The surface this nanobody came to cover on the XRE transcriptional regulator is mostly helical: the N-terminal helix, the loop after it and parts of the neighbouring helices and loops, with hydrophobic side chains set among charged ones.

Target sequence: MTLKDFRIISGIKAKKIAEILGISRAQLNNLEKGIYRLSKLKIEKLCEVYSVKEEDILQAWEESKDEQLRKRIK

Starting nanobody (VHH): EVQLVESGGGLVQPGGSLTLSCAASGFTFSSFPLAWYRQAPGKKRELVAGISSRGSRYYMDSVKGRFTISRDNAKNSVYLQMNSLRAEDTAVYYCAALNDDDDADNYWGQGTLVTVSS

Modelled complex:
């Protein structure tokens, strides 16, 4: 599960997630690509919103980075 | 017209099993992430299990090891196998097909009731 996968499955719009995190929609897109690191506060907010554990968010962020690298190589 | 039709709900004793099915039509099924949600009386709707278009699966902690989500793209169907059912699993279960476009609505089924009681 990537970060984008969690958001999509949650049913919450990207605009709303960006609002909750205090960032723009564009910044959310880059965060979901694994480009920007996740602060502790953002991790906590995502855990609450997606109803998942911190380890799930950290793994999803790592998977998002790996997916982005695979797209660039191909 | 997009349709999602849940079936398989019912009354079951604790420790029992049920299989929920969701038949979909009116959209390109293989392209959509699919999910099962549930809502118990007086509670918020919660995500139970999800499956991405790539086949990645998610489960809420309380159902891990007991529930299995699967999809059959040839039959345009998504399933939830529920084993070792508990009273707290009692809820209306909803199938959803989830848009990754923020401007598009998600698609929802009508719900199927699962009651776990002695």
């Amino acid at each position: 599960m990537t970060l984008k996968d969690f958001r999509i499955i949650s049913g919450i719009k990207a605009k709303k997630i960006a609002e909750i995190l205090g960032i723009s929609r564009a910044q959310l897109n880059n965060l979901e690509k694994g480009i920007y690191r996740l602060s502790k506060l953002k991790i906590e907010k995502l855990c609450e919103v997606y109803s998942v554990k911190e380890e799930d968010i950290l793994q999803a962020w790592e998977e998002s980075k790996d997916e982005q690298l695979r797209k660039r190589i191909k | 017209e997009v349709q999602l039709v849940e079936s398989g709900g019912g009354l079951v004793q604790p420790g029992g099993s049920l299989t929920l099915s969701c038949a979909a039509s009116g959209f390109t099924f293989s392209s959509f992430p699919l999910a099962w949600y549930r809502q118990a009386p007086g509670k918020k709707r919660e995500l139970v299990a999800g499956i991405s278009s790539r086949g990645s699966r998610y489960y809420m902690d309380s159902v891990k090891g007991r529930f299995t989500i699967s999809r059959d793209n040839a039959k345009n169907s998504v399933y939830l196998q529920m084993n070792s059912l508990r009273a707290e699993d009692t809820a209306v279960y909803y199938c959803a097909a989830l848009n990754d476009d923020d401007d598009a609505d998600n698609y929802w089924g009508q719900g199927t009731l699962v009651t776990v009681s002695s």

Nothing was measured in a lab, so every structure and every effect described here is a computational prediction. Numbering is sequential along each chain and follows no antibody scheme. Each round was made on, and compared with, the working design, meaning the best one so far.

## Round 1: G50L

The starting nanobody had no reliable placement on the target, so Gly50 in CDR2 had no assignable contacts. Leucine there ranked lower. The complex stayed uncertain, leaving no structural explanation.

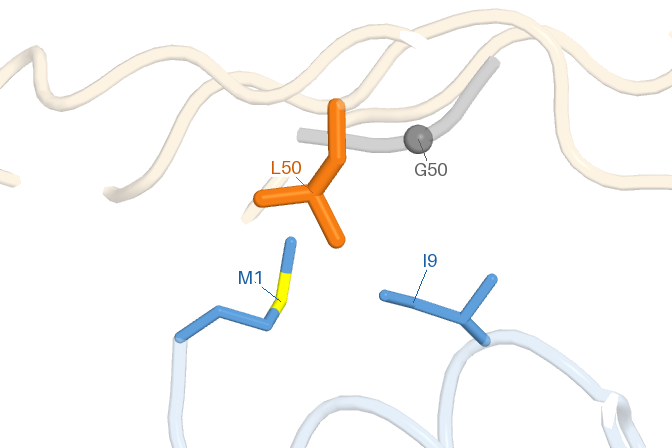
G50L near target Met1 and Ile9, with the old residue in gray, the new one in orange and the target's residues in blue. Each close-up shows one of several predicted models, with close polar atoms joined by dashes; a bond that most other predictions lack is treated as absent in the text.

## Round 2: A35L/N99Y

Ala35 in CDR1 and Asn99 in CDR3, neither with known partners, both received larger side chains. The pair was predicted to be deleterious, and the added bulk produced no settled binding mode.

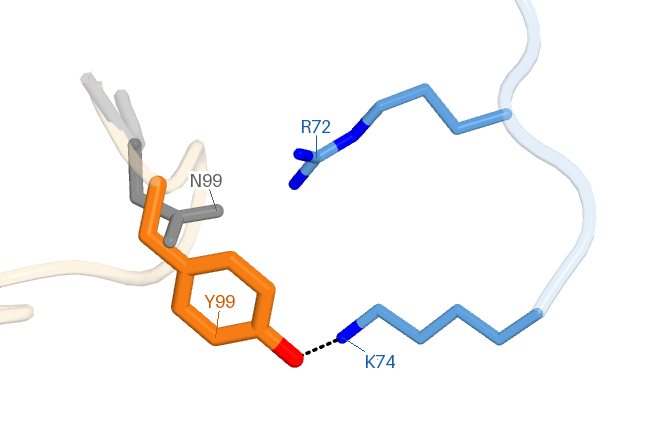
N99Y near target Arg72 and Lys74, with the old binder laid onto the new pose.

## Round 3: R54Q/N99Q

Glutamine removed the charge of Arg54 in CDR2 and lengthened the amide side chain of Asn99. The calculation treated this as neutral. Placement remained unresolved, and the starting sequence was kept.

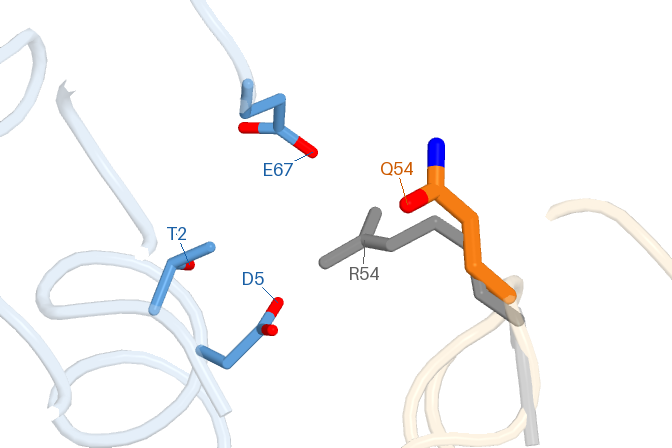
R54Q with target Thr2, Asp5 and Glu67.

## Round 4: D100F/A104R

In CDR3, Asp100 became aromatic and Ala104 became basic, making an acidic loop less negative. This was disfavored. Neither version docked convincingly enough to show why.

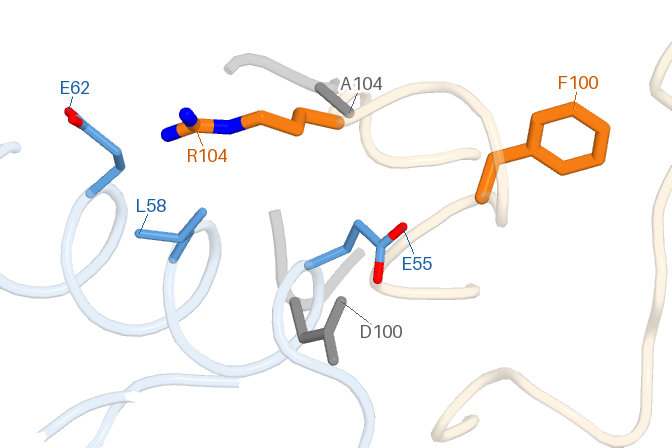
D100F/A104R near target Glu55, Leu58 and Glu62, with the old binder laid onto the new pose.

## Round 5: S52W/D102A

Ser52 in CDR2 became a bulky tryptophan, while Asp102 in CDR3 lost its carboxylate. The variant ranked lower, again without trustworthy contacts before or after.

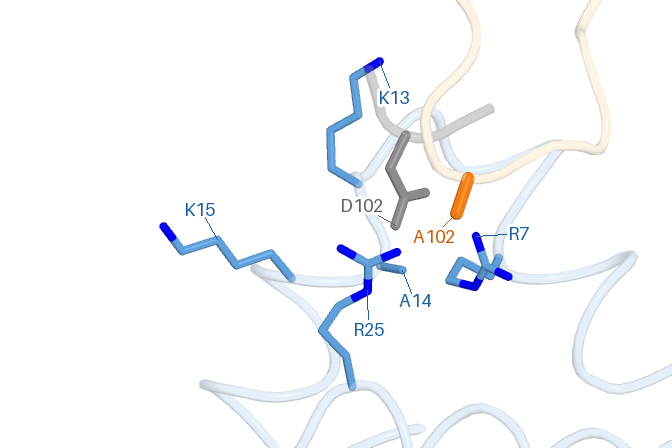
D102A with target Arg7, Lys13, Lys15 and Arg25.

## Round 6: N99F/A104K

CDR3 residues Asn99 and Ala104, still without defined partners, became phenylalanine and lysine. The pair was predicted to be beneficial and entered the working design.

The nanobody now had a credible pose, in which both new residues made backbone hydrogen bonds to target Lys13. Their side chains may have helped by shaping the loop, though neither replacement can be credited alone.

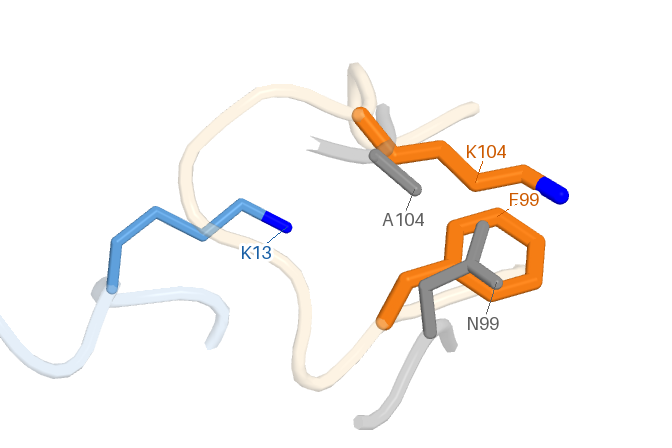
N99F/A104K beside target Lys13.

## Round 7: S56Y

Ser56 in CDR2 hydrogen-bonded to the backbone of target Met1. Tyrosine in its place was disfavored. The ring rested against Met1 without that bond, and binder Pro33 and Tyr58 lost their packing on target Ile9 and Asp56, respectively. A small polar residue probably fitted this spot better.

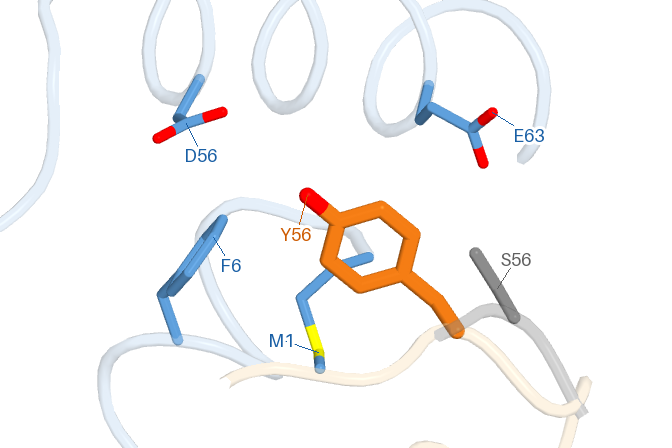
S56Y among target Met1, Phe6, Asp56 and Glu63.

## Round 8: G50W/S52F

Large aromatics replaced two CDR2 residues: Gly50, which grazed target Met1 and Ile9, and Ser52, which grazed Met1 and Asp5. The result ranked far lower. The defined pose disappeared, perhaps because there was too little room for the rings.

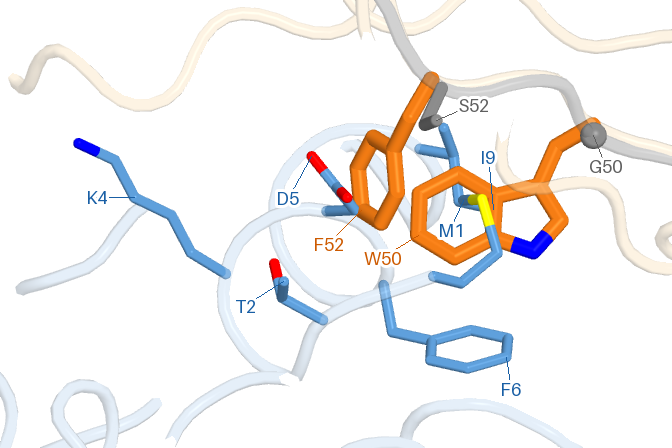
G50W/S52F laid onto the earlier pose, near target Met1, Asp5 and Ile9.

## Round 9: P33Y

Pro33 in CDR1 sat against target Asp5, Ile8 and Ile9. Tyrosine was predicted to be neutral and was not adopted. It kept the packing on Asp5 and Ile8 and hydrogen-bonded to Asp5, but gave up Ile9, while binder Ser56 lost its bond to target Met1. Gains and losses plausibly cancelled.

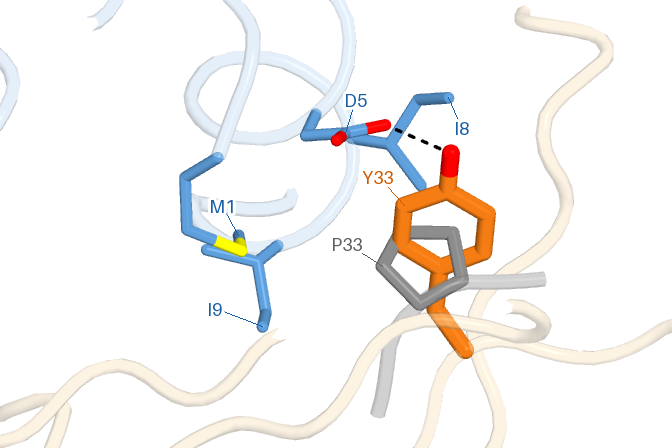
P33Y with target Met1, Asp5, Ile8 and Ile9.

## Round 10: R54H/L98V

Binder Arg54 lay near the like-charged target Arg70, and Leu98 in CDR3 leaned on target Ile8 and Ile9. Changing them to histidine and valine was strongly disfavored. No dependable pose remained. Shortening a hydrophobic contact may have cost more than any relief of repulsion, but the two effects were not separated.

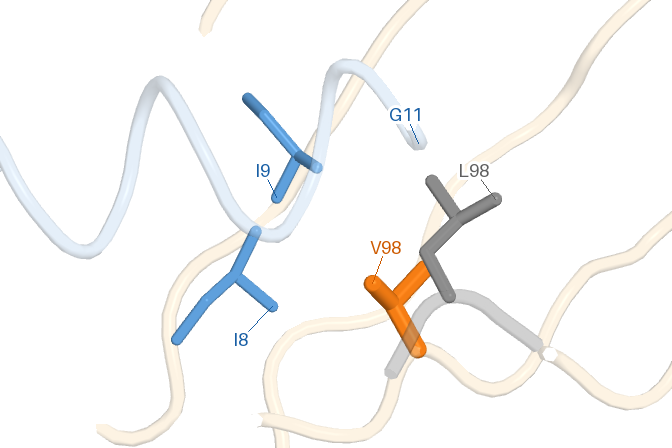
L98V near target Ile8, Ile9 and Gly11.

## Round 11: L98F

Leu98, in contact with target Ile8 and Ile9, was next replaced alone by phenylalanine. This ranked far higher and was carried forward.

The ring kept both isoleucine contacts and extended to target Ser10 and Gly11, and binder Asn106 also settled against Gly11. Glycine leaves its backbone exposed, so a broad, flat side chain likely covered this end of the helix more fully than leucine could.

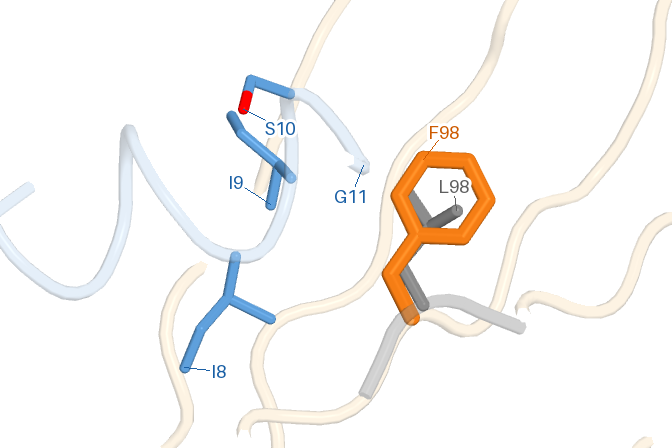
L98F with target Ile8, Ile9, Ser10 and Gly11.

## Round 12: G50K/Y58L

Gly50, just within reach of target Met1 and Ile9, became lysine. Tyr58 in CDR2, which lay across target Phe6, Val52 and Asp56, became leucine. The combination was predicted to be strongly deleterious, and the nanobody could no longer be placed reliably. A crowded charge, the loss of the ring or both could have been responsible.

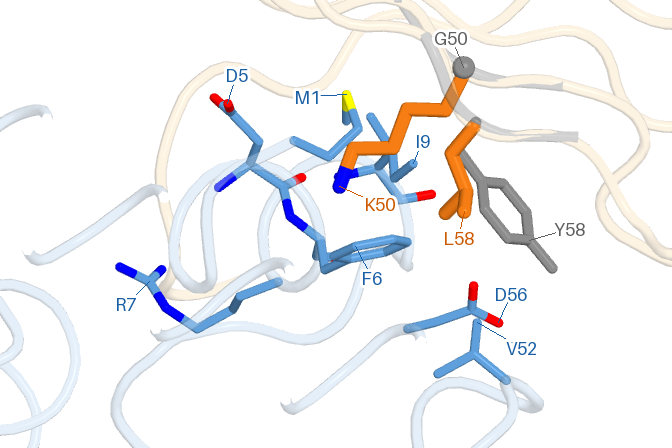
G50K/Y58L laid onto the earlier pose, near target Met1, Phe6, Ile9, Val52 and Asp56.

## Round 13: D103E

Asp103 in CDR3 had no persistent contact with the target. Glutamate ranked about the same and was not kept. It found no partner either, as might be expected when the same charge is extended by only one methylene.

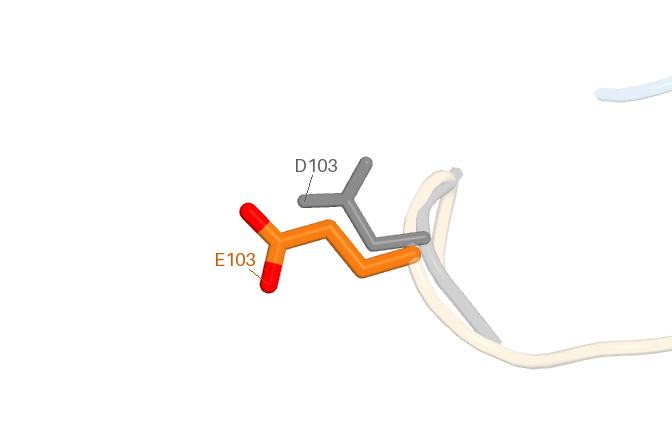
D103E, with no target residue close enough to draw.

## Round 14: P33Y/N106D

Pro33, then touching target Ile8 and Ile9, again became tyrosine. Aspartate replaced Asn106 in CDR3, which lay against target Gly11 and hydrogen-bonded to its backbone and to Lys13. The calculation disfavored the pair.

Tyr33 bonded to target Asp5 and salt bridges appeared elsewhere, but Asp106 lost both hydrogen bonds. Aspartate lacks the amide NH2 that can donate to a backbone carbonyl. That makes N106D the likelier cause, although P33Y had been tested alone only on an earlier design.

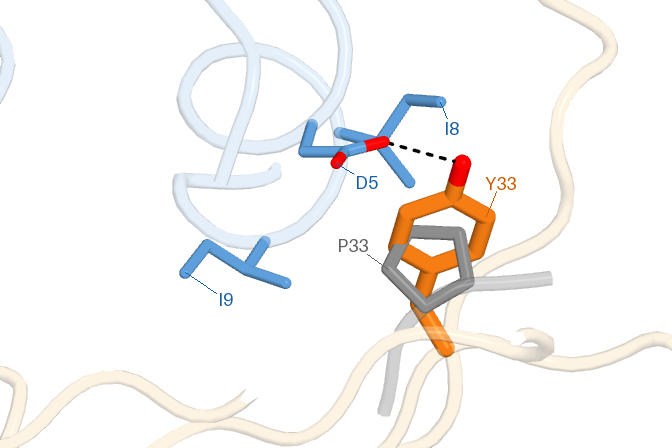
P33Y with target Asp5, Ile8 and Ile9.

## Round 15: F32L/L34M

In CDR1, Phe32 had no lasting target contact and Leu34 only brushed target Ile9. With leucine and methionine in their places, the variant ranked higher and became the working design.

Leu32 just reached target Ile8, Met34 stayed marginal, and binder Asn106 lost its packing on target Gly11. These contacts do not explain the gain.

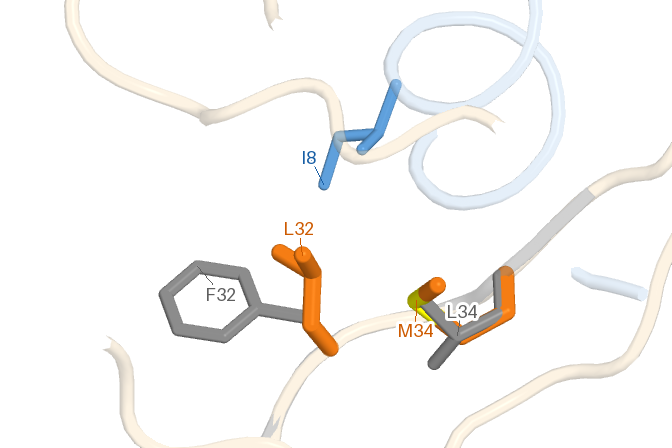
F32L/L34M near target Ile8.

## Round 16: G50Y/Y58V

Gly50, at the fringe of target Met1 and Ile9, became tyrosine, while valine replaced Tyr58 over target Phe6, Val52 and Asp56. This ranked far lower.

Tyr50 made extensive contact, including a hydrogen bond to target Asp5, but the pose shifted. Val58 moved to target Met1 and Ile9, and binder Pro33, Ala35 and Tyr37 all lost contacts with Ile9. The new arrangement apparently displaced a better one.

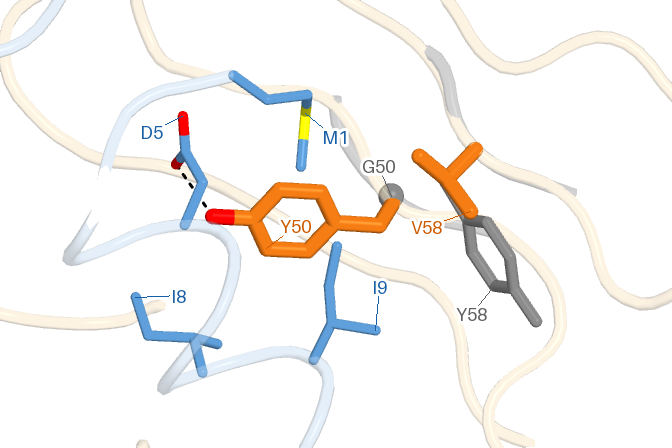
G50Y/Y58V near target Met1, Asp5, Ile8 and Ile9, with the old binder laid onto the new pose.

## Round 17: P33S/F98N

Polar residues replaced Pro33, which contacted target Asp5, Ile8 and Ile9, and Phe98, which spanned target Ile8 to Gly11. The prediction was strongly deleterious. Asn98 hydrogen-bonded to the backbone of Ile8 and Ile9, but Ser33 retained only Ile8, and neither packed against Ile9. The new bonds seemingly could not repay the lost nonpolar contact.

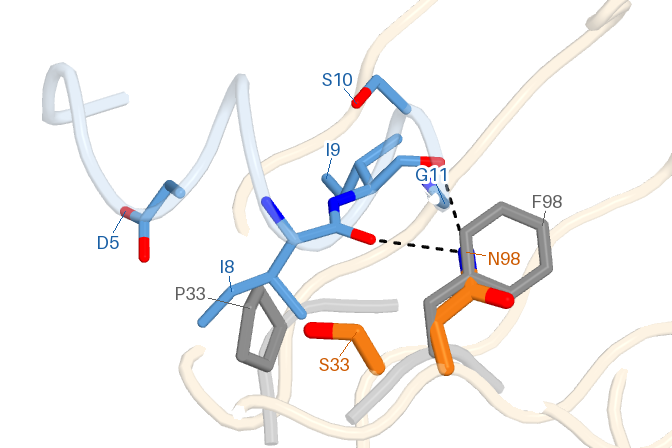
P33S/F98N with target Asp5 and Ile8 through Gly11.

## Round 18: F98K

Lysine alone replaced Phe98 over target Ile8 to Gly11. It was strongly disfavored. The side chain still reached both isoleucines but not Ser10 or Gly11, and binder Phe99 and Asn106 lost their hydrogen bonds to target Lys13. As with leucine, covering just the isoleucines appeared to be worth less, and a positive charge near Lys13 may have added to the cost.

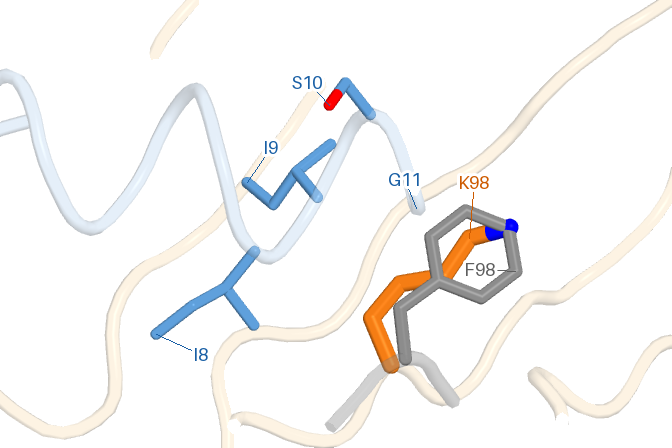
F98K with target Ile8, Ile9, Ser10 and Gly11.

## Round 19: P33N

Pro33, against target Asp5, Ile8 and Ile9, became asparagine. The variant ranked lower. Asn33 touched only Ile8, and binder Ala35 and Phe98 lost contact with target Ile9 and Ser10, respectively. Since tyrosine had been tolerated, broad packing probably mattered more here than proline itself.

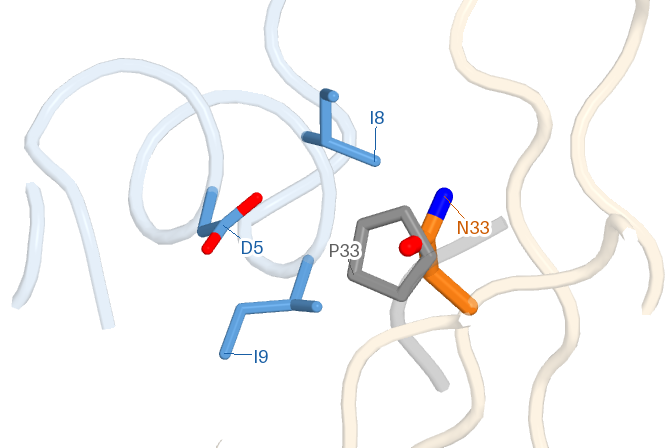
P33N with target Asp5, Ile8 and Ile9.

## What the predictions favor

The best design was the one from round 15. It carried F32L/L34M/L98F/N99F/A104K, ranked far higher than the start and had a confidently predicted interface.

Final sequence: EVQLVESGGGLVQPGGSLTLSCAASGFTFSSLPMAWYRQAPGKKRELVAGISSRGSRYYMDSVKGRFTISRDNAKNSVYLQMNSLRAEDTAVYYCAAFFDDDDKDNYWGQGTLVTVSS

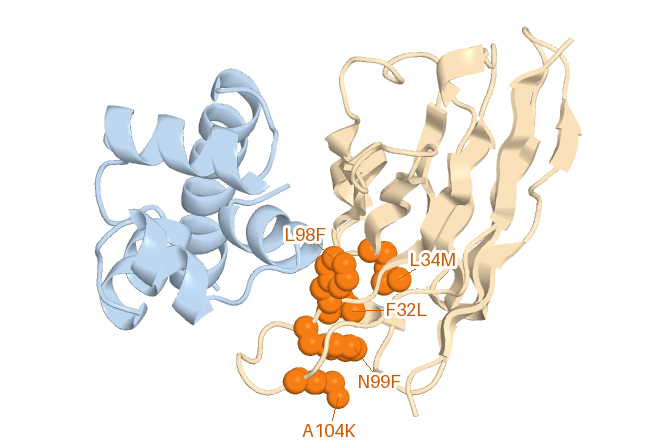
The final complex, with the target in pale blue, the binder in pale orange and the side chains that differ from the start as orange spheres.

The predictions favor nonpolar cover over target Ile8 and Ile9. The clearest preference is for phenylalanine at binder position 98, reaching on to target Ser10 and Gly11. Binder Pro33, Ala35 and framework Leu47 complete the patch, and Tyr37 bonds to the backbone of target Ile9. Beside it, the favored CDR2 keeps a small polar Ser56, along with Gly50 and an aromatic Tyr58, although Tyr58 was only ever changed together with Gly50.

Around this core, the modelled interface is polar. Binder Phe99, Asp101 and Lys104 make backbone hydrogen bonds to target Lys13, and Asn106 bonds to target Gly11 and Lys13. Acidic binder residues meet basic target ones: Asp100 pairs with Lys4 and Arg7, Asp102 with Arg25, and Asp61 with Lys53. None of these salt bridges was tested in isolation.

The calculations argue against enlarging binder positions 50 or 56, putting small polar residues at 33, or giving up the ring at 98, and more tentatively against losing the amide at 106. Extra hydrogen bonds or salt bridges did not improve the ranking of any variant that lost packing on target Ile9.